# A minibinder against ribosomal protein bS6, swap by swap

The starting design was a 92-residue minibinder of helices and strands, which laid its strands against those of the small ribosomal subunit protein bS6 from Bacteroidota.

Target sequence: MNNYELMVIFTPVLSDDEFKAAQKKYAALVTENGGSVVAENPWGLKSLAYPIQKKTTGLYWVLEYSAPAEFNEKLKIQMLRDESVLRQLCTKLDKYAVEYNAKKRSGVKTGTEKAVEA

Starting binder sequence: SSYLNRMSRAERRRLLRLARRALRLVREIRDPQEAYRRATAVFERAGVKVWIHVLRKGRTEKLYIELAAADEDPDTGGEEYSLASLVRALEQ

In silico complex, binder last:
Amino acid sequence: MNNYELMVIFTPVLSDDEFKAAQKKYAALVTENGGSVVAENPWGLKSLAYPIQKKTTGLYWVLEYSAPAEFNEKLKIQMLRDESVLRQLCTKLDKYAVEYNAKKRSGVKTGTEKAVEA
Amino acid sequence: SSYLNRMSRAERRRLLRLARRALRLVREIRDPQEAYRRATAVFERAGVKVWIHVLRKGRTEKLYIELAAADEDPDTGGEEYSLASLVRALEQ
């Protein structure tokens, strides 16, 4: 059981409903495969740093979850076969990154932010 | 990952310095496009092809980095990190 953060860029041609359906599809894959969703953030339409498949924008979605290590290989294969996914990046989180993300969600200031304000 | 494993010790130390410099730039520069441009320029001088995603909302920031050798496409040969996870990986 590991903690992960997944950043997905969907093709900008998806409608709002299609974007929401894609988010729901992948969140459900996590829970159906022995995982749990911790947080999800649809960042929406953003400019890309480089063109991907001649697109200059993409629909960004970030999912934080826990899951068995074997699940990520299956998830990557699923996304490679999904024509609506331009890019996906999955990072394993250590306990410090998990704590940092939790503090940012709750509005608790981090040590750096406290030092600046004091 | 095969990209970092192909690097010599000297190349990994250089990349570590670049990653730390890029992390400082991202923390100091509020405009995401300027942060991206400045951080990317740090890596490009070293011949490392990077693709950097800077996402910000209020004080919350996410930074994702894809790395590739100069002759590879990020779609086929790239490796994926957060900037913090890259720094930790290179420190080992």

On the binder's first strand, W51 rested against target Y50, H53 against target M7 and Y60, and L55 and K57 against target W43. On its second strand, K62 and Y64 converged on target E5, while E66 paired with target R87. Binder R88, in the fourth helix, formed a salt bridge with target D94.

All structures and binding outcomes here were computed from models, and none was measured. Each candidate carried one or more swaps made on the template, meaning the best design up to that point, and was compared with it.

## 1. E44Q

The E44Q candidate showed reduced predicted binding. Binder E44, in the third helix, had no persistent target contact, yet replacing its carboxylate with an amide left the binder without a reliable placement. The contacts did not explain the loss.

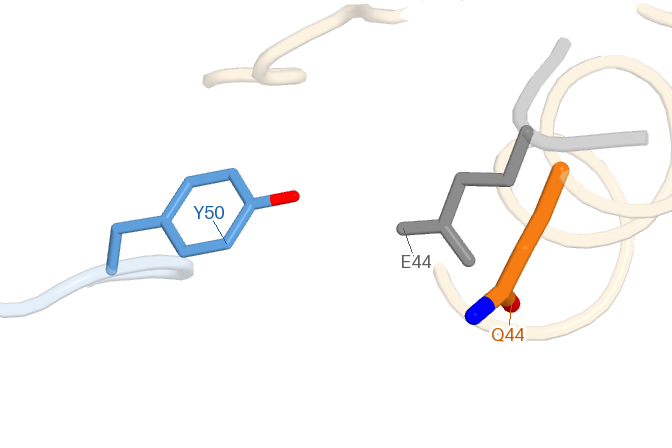
E44Q overlaid on the template's pose near target Y50, with the old side chain gray, the new one orange and target residues blue. The close-ups each come from a single predicted structure, whose polar contacts are dashed; the text goes by what most predictions agree on, which may be fewer bonds.

## 2. E66D

E66D was a predicted loss for binding. The second-strand glutamate had lain against target R87 and L89, forming a salt bridge with the arginine; with aspartate, the docking became uncertain. Since aspartate keeps the charge but is one methylene shorter, reach probably mattered.

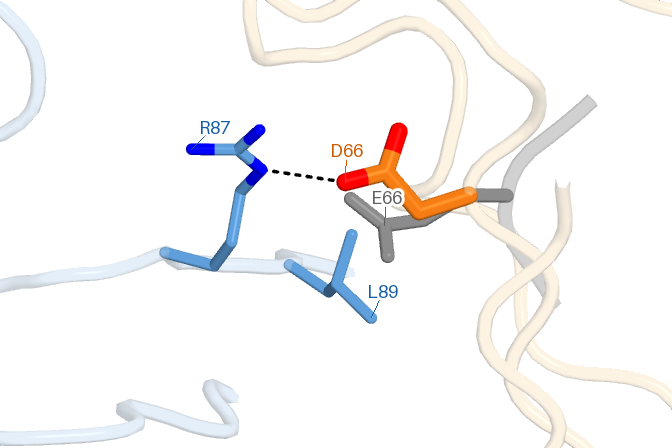
E66D with target R87 and L89.

## 3. V50E

Carrying V50E, the binder was impaired in modelled binding. V50, on its first strand, had made no lasting contact with the target, and the candidate could not be placed with confidence. Exchanging a strand-favoring, hydrophobic valine for a charged residue may have disturbed the binder's own structure.

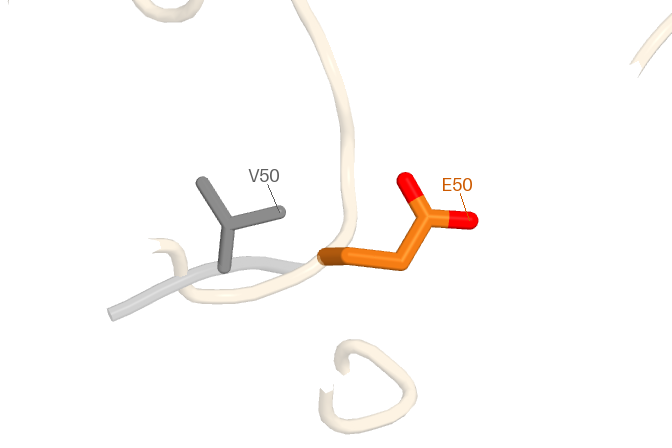
V50E, with no target residue near enough to be drawn.

## 4. K62M

The K62M candidate was expected to bind more weakly than the template. On the second strand, the lysine had formed a salt bridge with target E5 and a hydrogen bond with target N101. Methionine offers a flexible chain without the ammonium group, which plausibly explained why no dependable pose emerged.

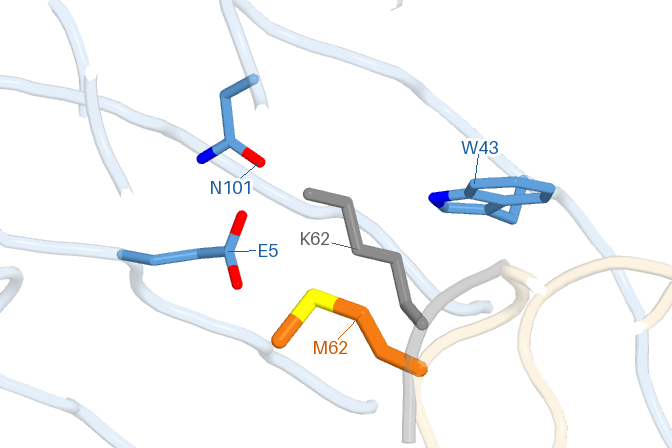
K62M overlaid on the template's pose, with target E5, W43 and N101.

## 5. E80G

Following E80G, the binder was predicted to bind more strongly. The third-strand glutamate had leaned on target L89, whereas glycine made a backbone hydrogen bond to target T91. Removing the side chain may have let the main chain approach more closely, outweighing the loss of a salt bridge between binder D75 and target R87. This candidate became the template.

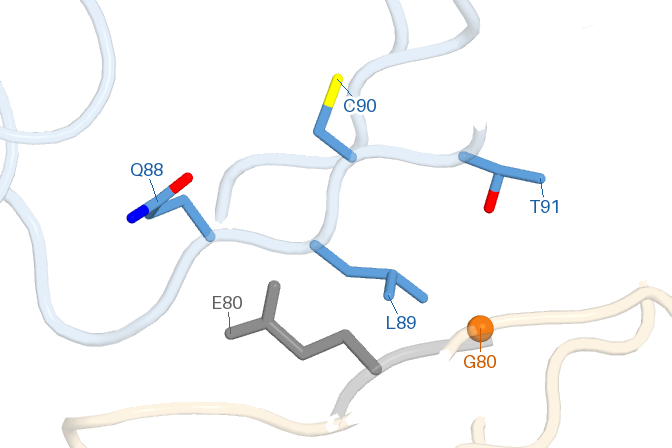
E80G with target Q88, L89, C90 and T91.

## 6. E66K

The E66K candidate showed essentially unchanged predicted binding. The glutamate's salt bridge to target R87 disappeared, and lysine only grazed target Q88 and L89. The binder shifted, however: its D75 paired with target R87 again, its R59 made a backbone hydrogen bond to target K104, and its K62 settled against target E5. These contacts may have offset the charge reversal. The template kept E66.

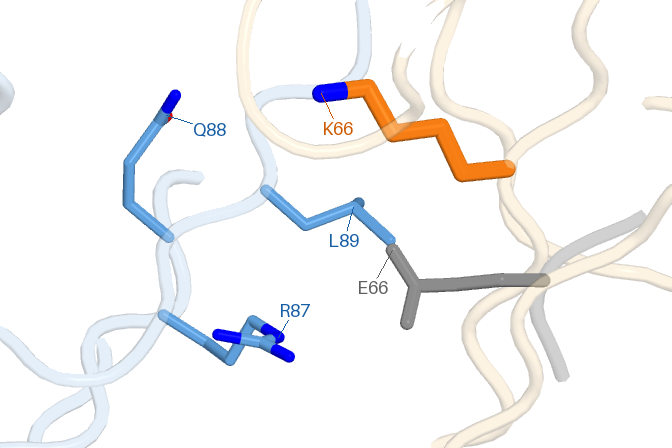
E66K with target R87, Q88 and L89.

## 7. K62I

K62I was a computed loss for binding. In the template, the lysine paired with target E5 and lay against target W43; with isoleucine, the binder had no convincing placement. As with methionine, a hydrophobic side chain seemed a poor substitute for a positive charge beside the target's carboxylate.

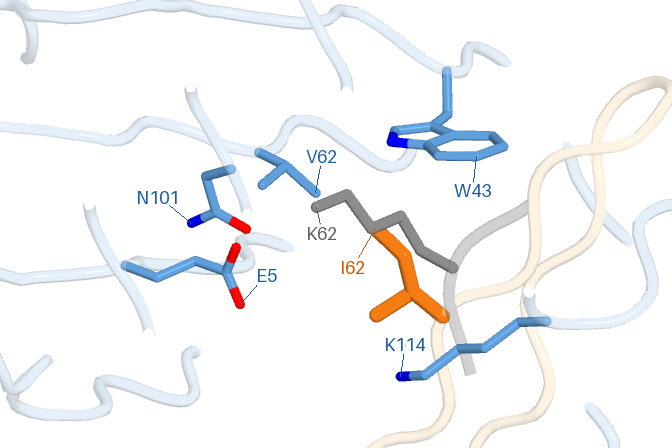
K62I with target E5, W43, V62, N101 and K114.

## 8. E66Y

With E66Y, the binder was severely impaired in predicted binding. The glutamate's contacts with target R87 and L89 gave way to an unresolved pose. Loss of negative charge alone was an unlikely cause, since lysine had been tolerated. More probably, a rigid, bulky ring fitted badly where a long, flexible chain could be accommodated.

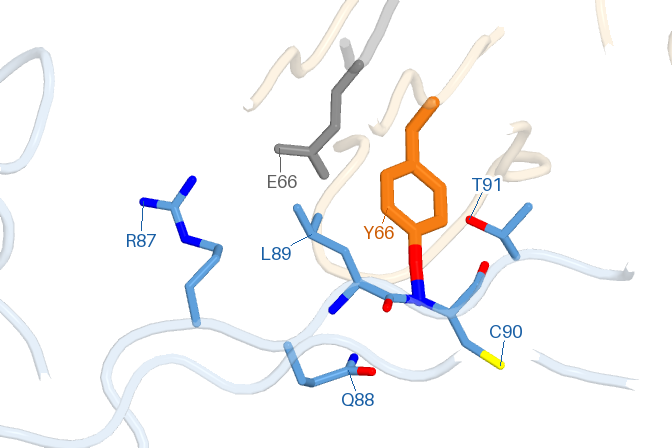
E66Y with target R87 through T91.

## 9. Q33Y

The Q33Y candidate was expected to hold the target less tightly. Glutamine, in the third helix, had only brushed target S47, and tyrosine found no stable partner. Elsewhere, binder H53 lost its packing against target Y60. The larger ring apparently offered nothing in exchange for the polar amide.

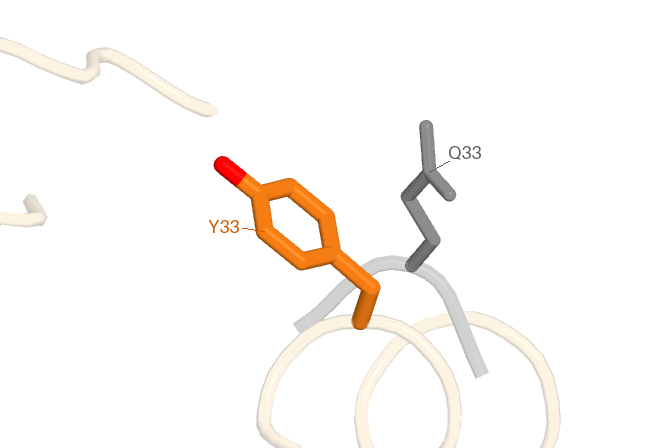
Q33Y, with the template overlaid on the new pose and no target residue close enough to draw.

## 10. R59W/K62E

After R59W/K62E, the binder was predicted to bind far more weakly, and its position on the target became uncertain. Its loop residue R59 had scarcely reached target K109, while its K62 had engaged target E5 and W43. A glutamate facing target E5 would turn attraction into repulsion, although the effect could not be separated from that of the tryptophan.

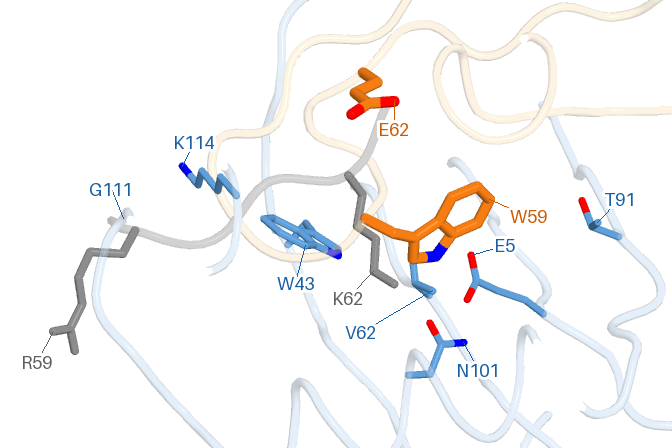
R59W/K62E overlaid on the template's pose, with target residues including E5, W43, V62 and N101.

## 11. S82R

The S82R candidate showed greatly improved predicted binding. Serine, on the third strand, had made no sustained target contact. Arginine lay against target E5, formed salt bridges with target E5 and E117, and hydrogen-bonded to target N101. Its length and positive charge evidently suited an acidic site beyond the reach of serine.

Binder K62 also packed against target E5, and binder R59 regained its backbone bond to target K104. Binder H53 lost its packing on target Y60, and binder R56 its backbone bond to target K46. S82R joined E80G in the template.

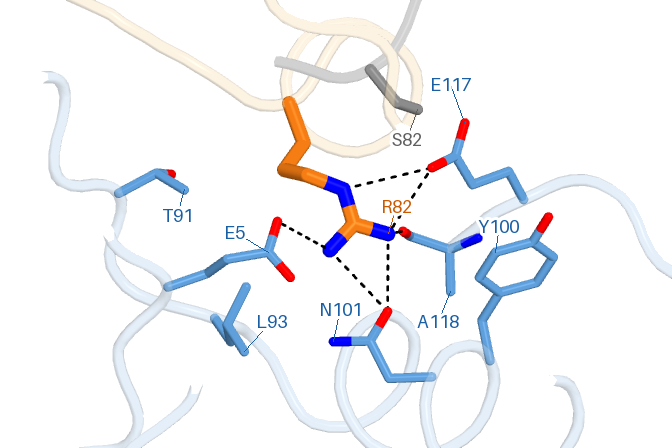
S82R with target residues including E5, L93, N101 and E117.

## 12. L55H/Y64F

L55H/Y64F was a large predicted loss for binding. On the first strand, leucine had touched target W43 and Y60; histidine packed against and hydrogen-bonded to the tryptophan but left the tyrosine. On the second, phenylalanine still touched target E5 but lacked the hydroxyl to hydrogen-bond with it, and it traded target M7 and L89 for W43. Binder Y36, K57 and R59 also lost contacts. Either swap, or both, could have been responsible.

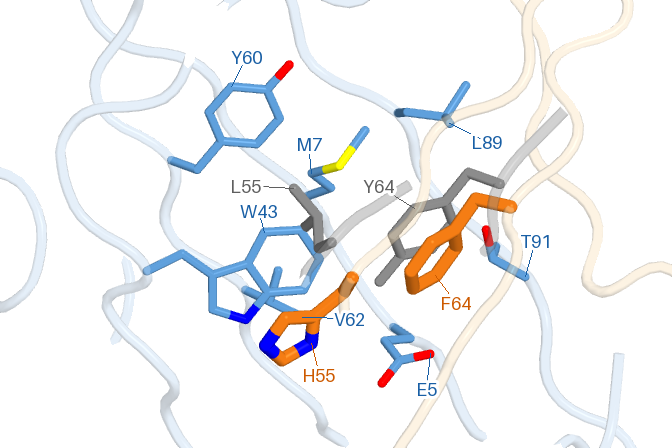
L55H/Y64F with target residues including E5, M7, W43, Y60 and L89.

## 13. Y36E

Carrying Y36E, the binder was improved in modelled binding. The third-helix tyrosine had rested on target A49, whereas glutamate formed a salt bridge with target K46. Binder E44 gained a hydrogen bond to target Y50, and binder H53 and L55 packed against target Y60 and K46, respectively. A charge pair apparently served this region better than a ring against a small methyl group. The swap was carried forward.

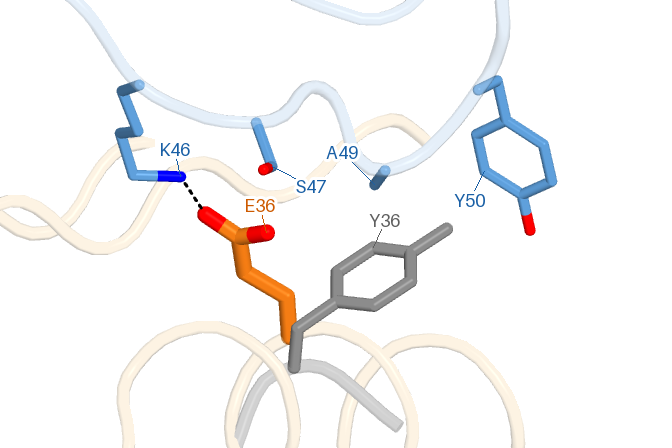
Y36E with target K46, S47, A49 and Y50.

## 14. R59P

The R59P candidate was expected to bind about as tightly as the template. Proline preserved the loop's backbone hydrogen bond to target K104 and removed a positive charge close to that lysine, while binder W51 gained contact with target A49. The loop seemed to contribute mainly through its backbone here. The template retained R59.

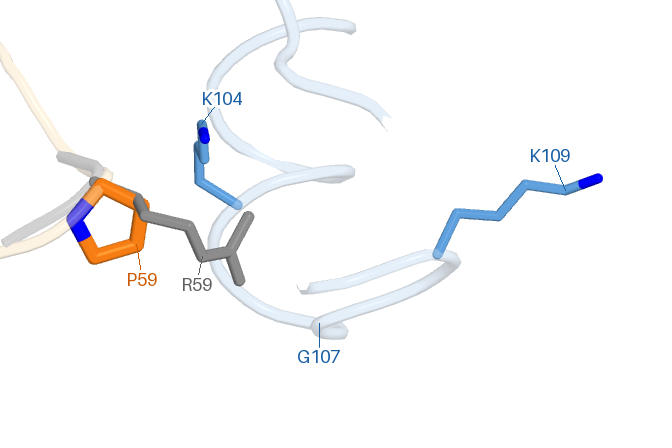
R59P with target K104, G107 and K109.

## 15. R82M

Following R82M, the binder was predicted to bind more weakly. Arginine's salt bridge to target E5 and hydrogen bond to target N101 were replaced by methionine packing against target L89 and T91. The binder moved, gaining contacts with target Y50 and E113 while its E44, R59 and K62 each lost one. Together with the serine comparison, this suggested that the position needed a charged, hydrogen-bonding tip as well as length.

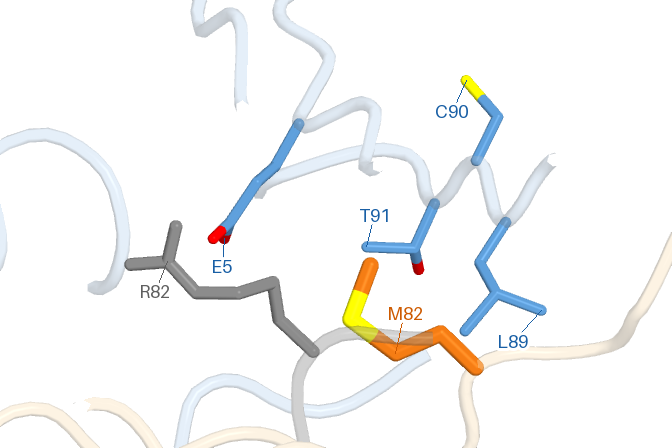
R82M, with the template overlaid on the new pose, beside target E5, L89, C90 and T91.

## 16. R27Y/A68F

The R27Y/A68F candidate showed improved computed binding. In the second helix, arginine had touched target V116; tyrosine instead lay against target T112 and hydrogen-bonded to the backbone of target E113. In a binder loop, phenylalanine skimmed target R87, where alanine had made no regular contact.

Binder E61, K62 and G77 gained contacts with target Y100, V62 and R87, respectively, while binder E44 lost its bond to target Y50. Tyrosine's ring and hydroxyl plausibly suited the target's C-terminal loop, but neither swap was tested alone. Both entered the template.

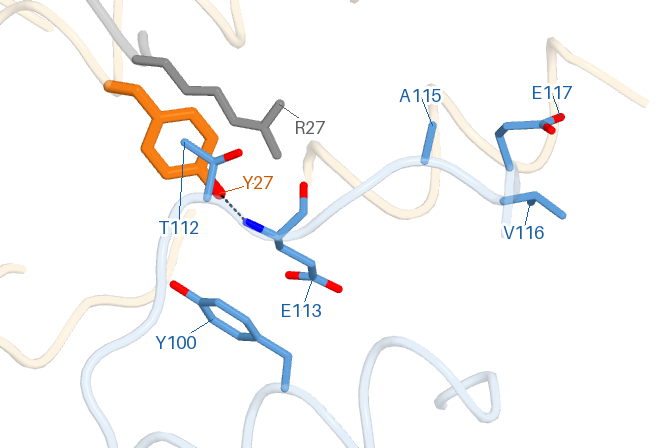
R27Y with target residues including Y100, T112, E113 and V116.

## 17. L55M

L55M was a predicted loss for binding. Methionine kept the leucine's contacts with target W43, K46 and Y60 and added target M7. Although binder E44 recovered its bond to target Y50, binder V50 lost its backbone bond to that residue, and binder Y27 and W51 lost packing against target T112 and L48, respectively. The branched leucine may have seated the strand better for the interface as a whole.

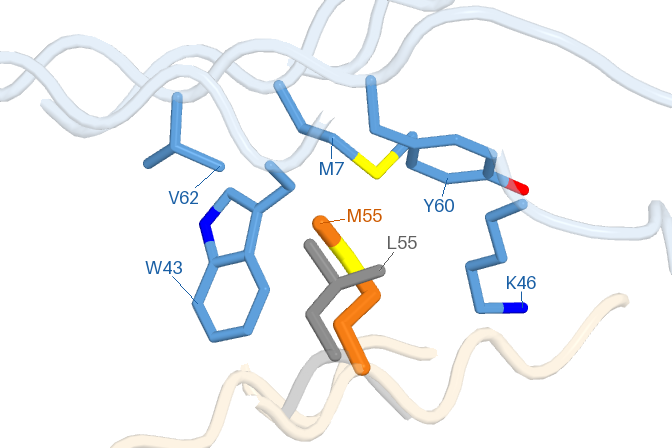
L55M with target M7, W43, K46, Y60 and V62.

## 18. V54W

With V54W, the binder was impaired in predicted binding. Valine and tryptophan alike made only glancing contact with target K46 from the first strand. Packing appeared at target A49, A115 and V116, but binder Y27 and Q33 lost hydrogen bonds to target E113 and S47, and binder K62 left target V62. The added bulk probably acted indirectly.

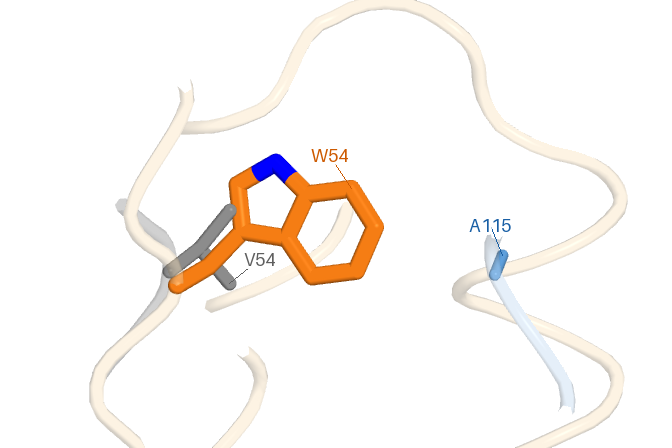
V54W with target A115.

## 19. K57V/R88V

The K57V/R88V candidate was expected to bind far more weakly, and it yielded no trustworthy pose. Binder K57 had lain against target W43. Binder R88 had formed salt bridges with target D94 and E113, packed against target Y96 and A115, and hydrogen-bonded to the backbone of target K114. A short, uncharged valine could hardly reproduce that network, though the share of each swap remained unknown.

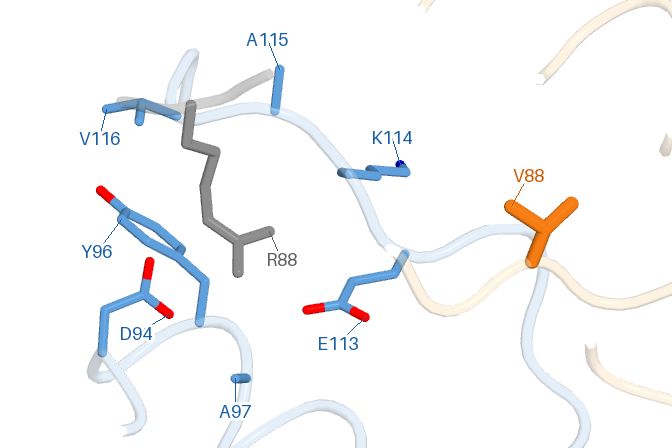
R88V overlaid on the template's pose, with target residues including D94, Y96, E113, K114 and A115.

## The resulting design and the target's preferences

The best design was candidate 16, which carried R27Y/Y36E/A68F/E80G/S82R. It was predicted to bind far better than the start, with a confidently modelled interface.

Final binder sequence: SSYLNRMSRAERRRLLRLARRALRLVYEIRDPQEAERRATAVFERAGVKVWIHVLRKGRTEKLYIELFAADEDPDTGGEGYRLASLVRALEQ

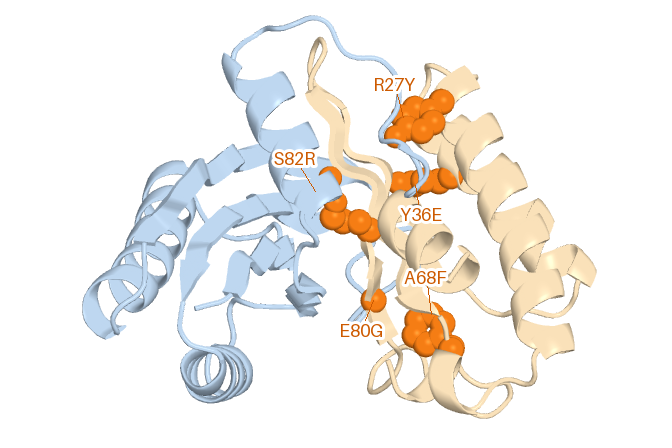
The whole final complex, with the target pale blue, the binder pale orange and side chains that differ from the start as orange spheres.

The predictions favored a packed center surrounded by complementary charges. Binder W51, H53, L55 and Y64 covered the target's nonpolar and aromatic surface around M7, W43, Y50, Y60 and L89. Long, positive side chains at binder positions 62 and 82 met target E5 and N101, and glutamate at binder position 36 met target K46. Binder position 66 accepted glutamate or, with a shifted pose, lysine, while glycine at 80 allowed a backbone bond to target T91. Support for binder Y27, Y64 and R88 came from their contacts and from paired swaps only.

The predictions disfavored removing the positive charge at binder positions 62 or 82, placing a shorter or aromatic residue at 66, and exchanging leucine for methionine at 55. They also ran against large rings at binder positions 33 and 54, glutamate at 50 and glutamine at 44, even though the original residues had little direct contact with the target when swapped.